# Nanobody variants against a bacterial transglutaminase-like domain-containing protein

The nanobody covers a surface of loops and neighbouring β-strands on its target, a bacterial transglutaminase-like domain-containing protein. Every structure and binding effect described here is a computational prediction, not a measurement.

Target sequence: MKMRGKCVFNYQVNNPTPVSMMLRPRRQGGQAIYKENFDIDPSVHFSEFIDSYGNSCQRATLPMGQVTITAEVEADVVETPQLPNPLPGFVNIEELPDDIMLYILPSRYCQSDLSQIYNLASQIVGNAAPGYQQVEAIRSWVHQNVNYQYGVTNSTTTALDLVNNRTGVCRDFTHLVIALCRSLNIPARMTVGYIDKLEVMDLHAWVEAYLGDQWYTFDSVQENTHGYRIEIGHGRDAADVAMVTQFGNMQLQNMTVETQLLEAENA

Starting nanobody: EVQLVESGGGLVQPGGSLTLSCAASGFTFSTALMAWYRQAPGKKRELVAYILPSGRTYYMKSVKGRFTISRDNAKNSVYLQMNSLRAEDTAVYYCAAIFSNEFLPYWGQGTLVTVSS

Numbering is sequential along each chain, not by an antibody scheme. Target residues are labelled as such, and all others belong to the binder. Each mutant is made from and compared with the current lead, initially the starting nanobody.

## Aspartate in place of Ile98, phenylalanine in place of Tyr106

These CDR3 edits are predicted to diminish binding sharply. Ile98 only grazes target Gly151, and Tyr106 target Gln251 and Leu252, yet the mutant cannot be placed reliably. Such faint contacts do not explain the loss, and neither edit can be blamed alone.

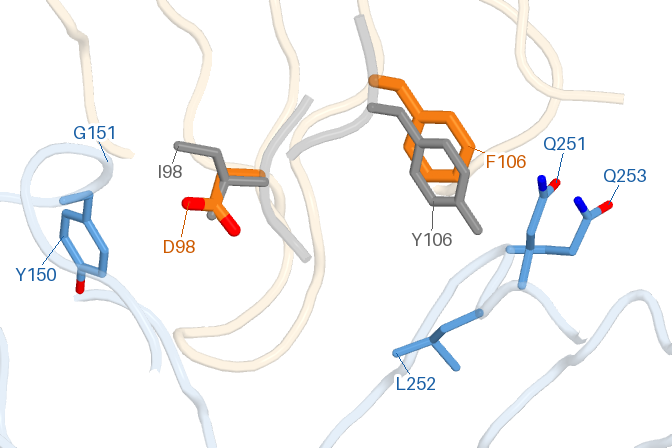
Aspartate in place of Ile98 and phenylalanine in place of Tyr106 near target Gly151 and Gln251, with old side chains gray, new ones orange and target residues blue. In every panel, a dashed line is a polar contact in that particular model; the text counts only contacts that most of the models share.

## Asparagine in place of Leu33

This CDR1 edit is predicted to be severely damaging. Leu33 rests against target Tyr150, whereas the mutant has no dependable binding mode. A polar amide is probably a poor substitute for hydrocarbon beside that ring.

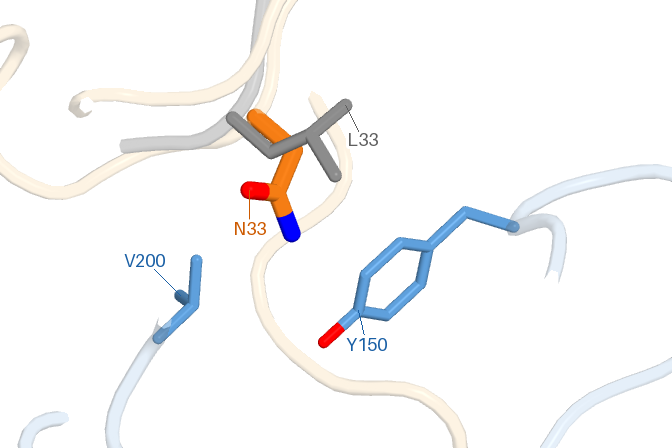
Asparagine in place of Leu33, with target Tyr150 and Val200.

## Valine in place of Leu33

Valine here is predicted to boost binding greatly. It keeps the contact with target Tyr150 and adds target Val200, suggesting that a compact, branched hydrophobe fits better between the two loops. Elsewhere, the Val2 backbone gains a hydrogen bond to target Gln253, and Phe27 meets target Asn254. This mutant becomes the current lead.

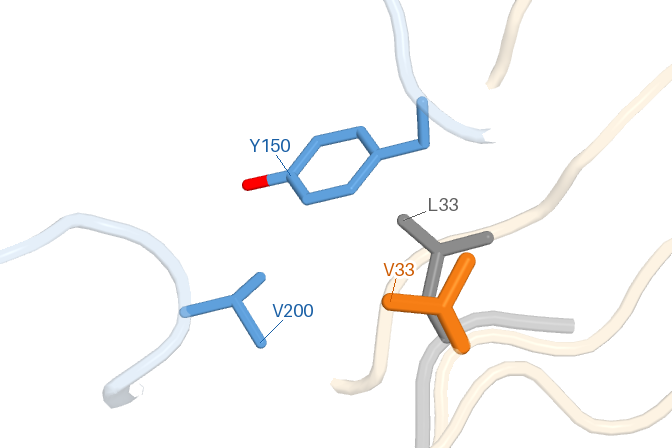
Valine in place of Leu33, with target Tyr150 and Val200.

## Proline in place of Ser100

A large drop in binding is predicted for this CDR3 edit. Ser100 hydrogen-bonds to target Asp202 and lies against target Met255. Proline, which has no donor, merely touches the aspartate. Phe99 also loses target Gln253 and Asn254, and new hydrogen bonds from Ser54 and Tyr106 apparently fail to compensate.

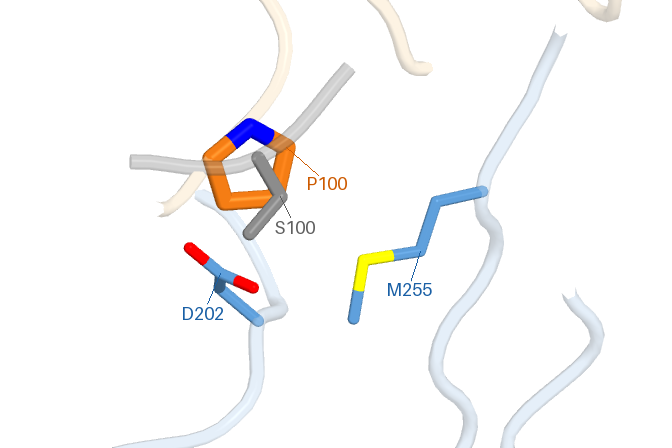
Proline in place of Ser100, with target Asp202 and Met255.

## Tyrosine in place of Ser100, valine in place of Phe103

Together these edits are predicted to diminish binding. Tyr100 adds packing against target Leu203 and Met243 but bonds to target Asp202 only through its own backbone. Val103 gives up the phenyl ring's contacts with target Phe9, Leu252 and Met255, and Asn101 loses its hydrogen bond to target Tyr148. Either edit could contribute.

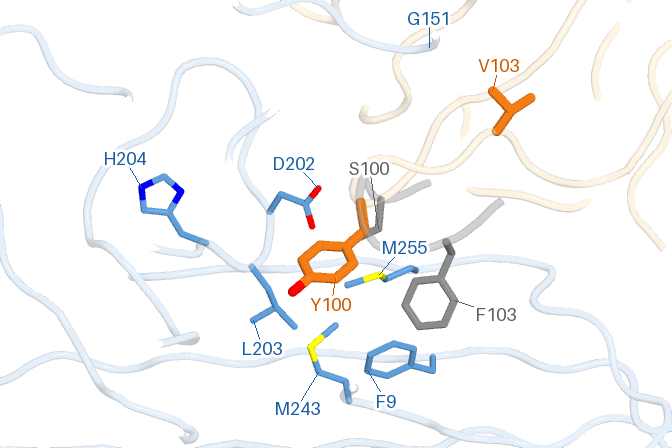
Tyrosine in place of Ser100 and valine in place of Phe103, with target Phe9, Asp202 and Met255.

## Phenylalanine in place of Tyr50

Removing this CDR2 hydroxyl is predicted to be highly damaging. Tyr50 hydrogen-bonds to target Gln149 and the backbone of target Tyr150 while packing against both residues. No trustworthy complex emerges for the mutant, which suggests that the hydroxyl helps anchor the binder on this loop.

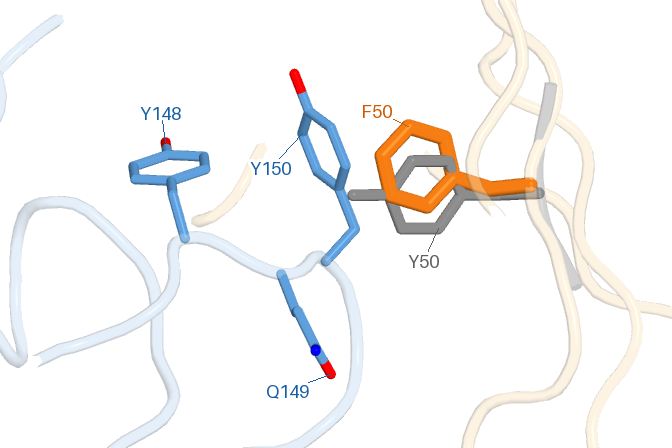
Phenylalanine in place of Tyr50, with target Gln149 and Tyr150.

## Tyrosine in place of Ser100

On its own, this edit is predicted to diminish binding steeply. Serine's bond to target Asp202 gives way to an uncertain docking arrangement, perhaps because the ring is hard to accommodate. The milder loss alongside Val103 could reflect extra room, though the contacts do not establish this.

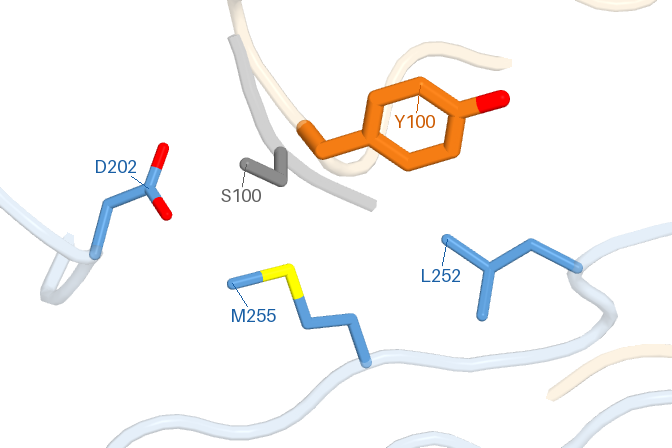
Tyrosine in place of Ser100, with target Asp202, Leu252 and Met255.

## Leucine in place of Phe103

This edit is predicted to be strongly damaging. Leucine retains target Leu252 and Met255 but no longer reaches target Phe9, and contacts with target Gln253 and Asn254 are lost elsewhere. The patch seems to need the size or aromatic face of phenylalanine.

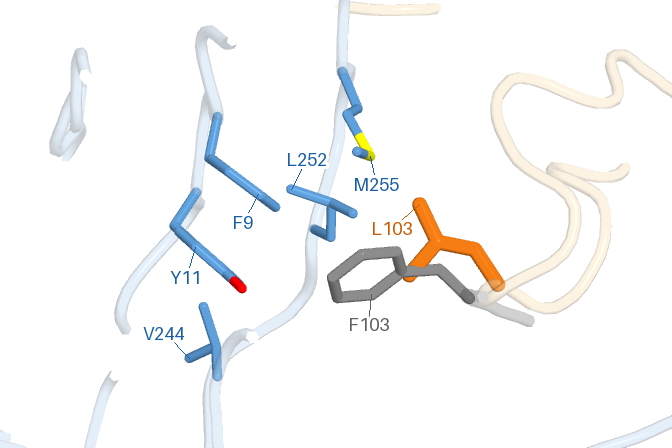
Leucine in place of Phe103, with target Phe9, Leu252 and Met255.

## Isoleucine in place of Leu52

This CDR2 edit is predicted to be advantageous. Both isomers contact target Tyr150, Glu199 and Val200, so their partners do not explain the gain. The altered branching may subtly reseat the binder, since Pro53 now meets target Val200 and the Thr28 backbone bonds to target Asn254. Ile52 joins Val33 in the current lead.

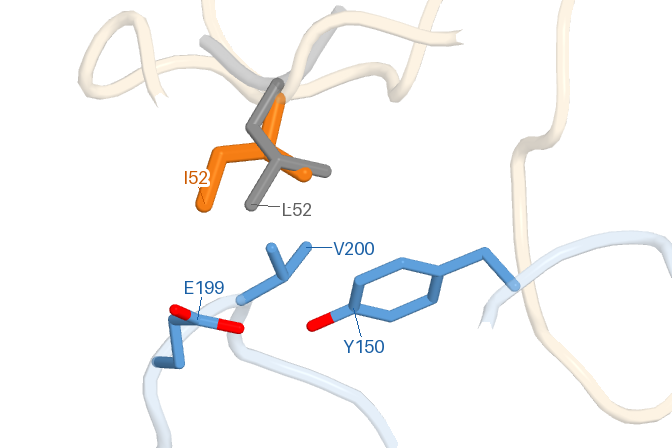
Isoleucine in place of Leu52, with target Tyr150, Glu199 and Val200.

## Phenylalanine in place of both Tyr50 and Tyr58

The pair is predicted to diminish binding greatly. Both rings stay against target Gln149, but position 50 loses its hydrogen bond to that residue, and Thr28 its bonding to target Asn254. Given the earlier single mutant, Phe50 may be enough to explain the result.

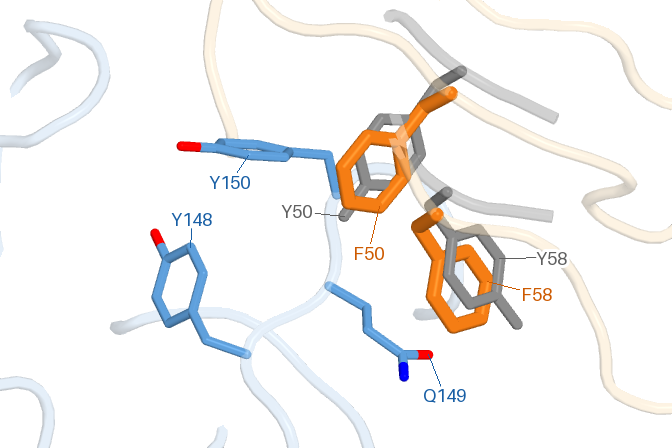
Phenylalanine in place of Tyr50 and Tyr58, with target Gln149 and Tyr150.

## Lysine in place of Ala32, phenylalanine in place of Glu102

These edits are predicted to boost binding. Ala32 has no consistent partner, whereas Lys32 hydrogen-bonds to target Asn254 and the backbone of target Met255. Glu102 only brushes target Arg171, while Phe102 nestles among target Cys170, Val192, Leu203, His204 and Ala205. Lysine's reach and the ring's burial in a largely nonpolar pocket may both help, but their shares are unresolved. The current lead takes both edits.

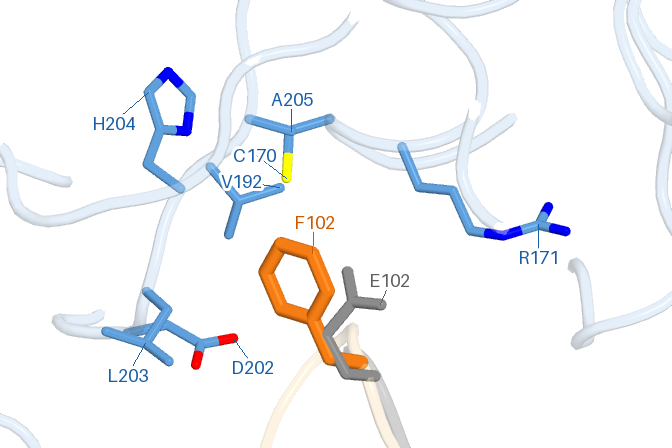
Phenylalanine in place of Glu102, with target Cys170, Val192, Leu203 and His204.

## Tryptophan in place of Tyr50, methionine in place of Asn101

This combination is predicted to be severely damaging. Trp50 keeps target Tyr150 but loses target Gln149. Met101 packs against target Val169, Cys170 and Asp202, yet forfeits asparagine's hydrogen bond to target Tyr148. Each edit trades a polar link for bulk, so either could be responsible.

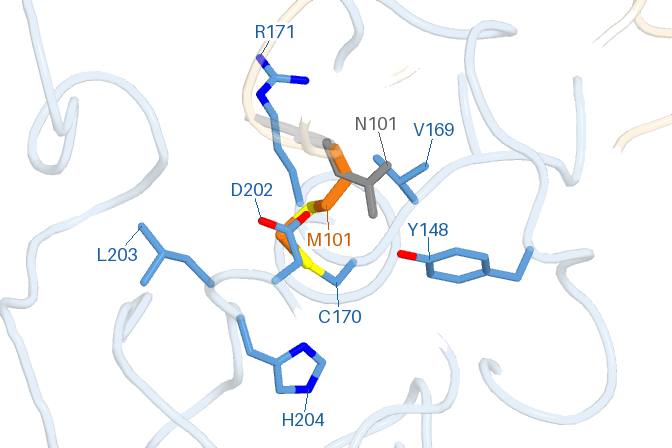
Methionine in place of Asn101, with target Tyr148, Val169 and Asp202.

## Lysine in place of Gly26

This CDR1 edit is predicted to be tolerated, with binding essentially unchanged. Both residues only skim target Gln253, so the lysine probably remains in solvent. The current lead keeps Gly26.

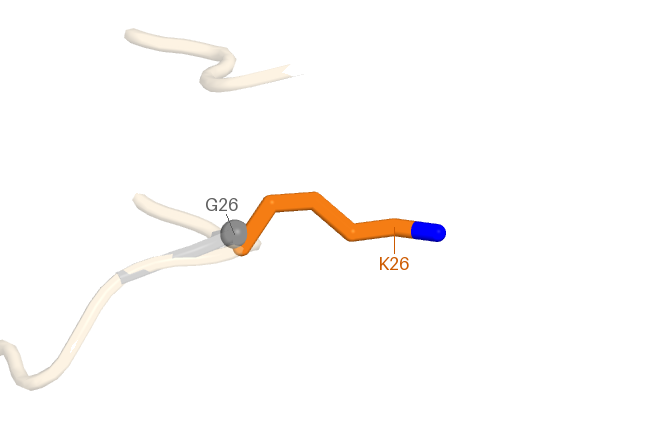
Lysine in place of Gly26, with no target residue close enough to draw.

## Asparagine in place of Ser100

The edit is predicted to diminish binding. Asn100 stays against target Met255 but lacks serine's hydrogen bond to target Asp202, although Asn101 gains one. Phe102 loses target Cys170 and His204, suggesting that the larger side chain shifts CDR3.

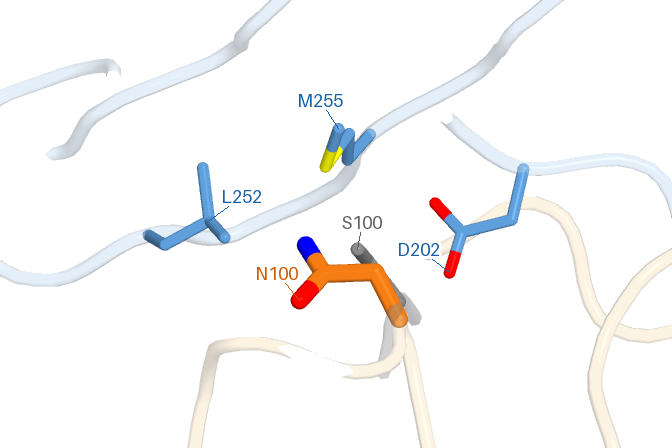
Asparagine in place of Ser100, with target Asp202 and Met255.

## Leucine in place of both Phe102 and Phe103

These edits are predicted to be highly damaging. Leu102 retains only target Leu203 from its pocket. Leu103 loses target Phe9 and Val244 and scarcely reaches target Leu252 and Met255. The smaller side chains probably underfill both sites, though the cost of Leu102 alone is unknown.

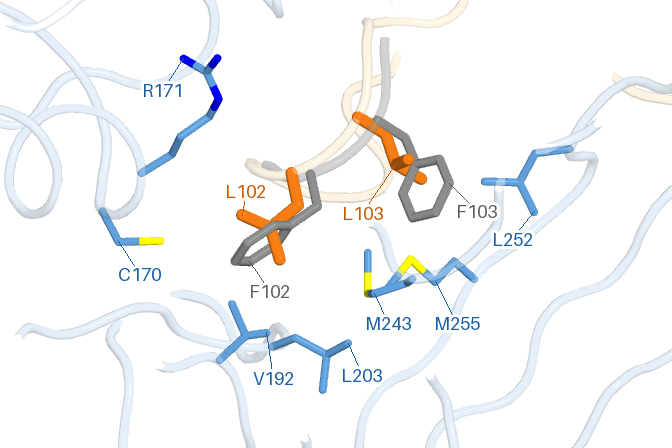
Leucine in place of Phe102 and Phe103, with target Val192, Leu203, Leu252 and Met255.

## The resulting design and the target's preferences

The best design carries Lys32, Val33, Ile52 and Phe102. It has a confidently modelled interface and is predicted to bind far better than the starting nanobody.

Final sequence: EVQLVESGGGLVQPGGSLTLSCAASGFTFSTKVMAWYRQAPGKKRELVAYIIPSGRTYYMKSVKGRFTISRDNAKNSVYLQMNSLRAEDTAVYYCAAIFSNFFLPYWGQGTLVTVSS

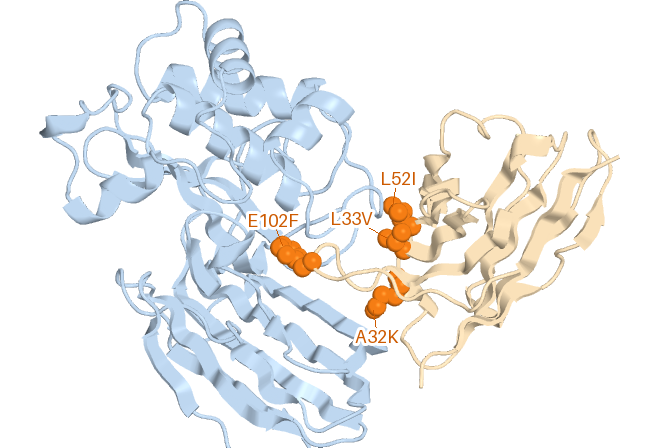
The final complex, with the target pale blue, the binder pale orange and side chains that differ from the start as orange spheres.

The predictions favor compact, β-branched hydrophobes at binder positions 33 and 52, against target Tyr150 and Val200. They favor aromatic rings in CDR3, with Phe102 in the pocket around target Val192 and Phe103 beside target Phe9 and Met255. Lys32, which reaches target Asn254, is supported only in combination with Phe102.

The favored polar links join Tyr50 to target Gln149, Ser100 to target Asp202 and, less certainly, Asn101 to target Tyr148. Changes to avoid are a polar amide at 33, loss of the hydroxyl at 50, proline or larger side chains at 100, smaller aliphatic residues at 103, and Asp98 paired with Phe106.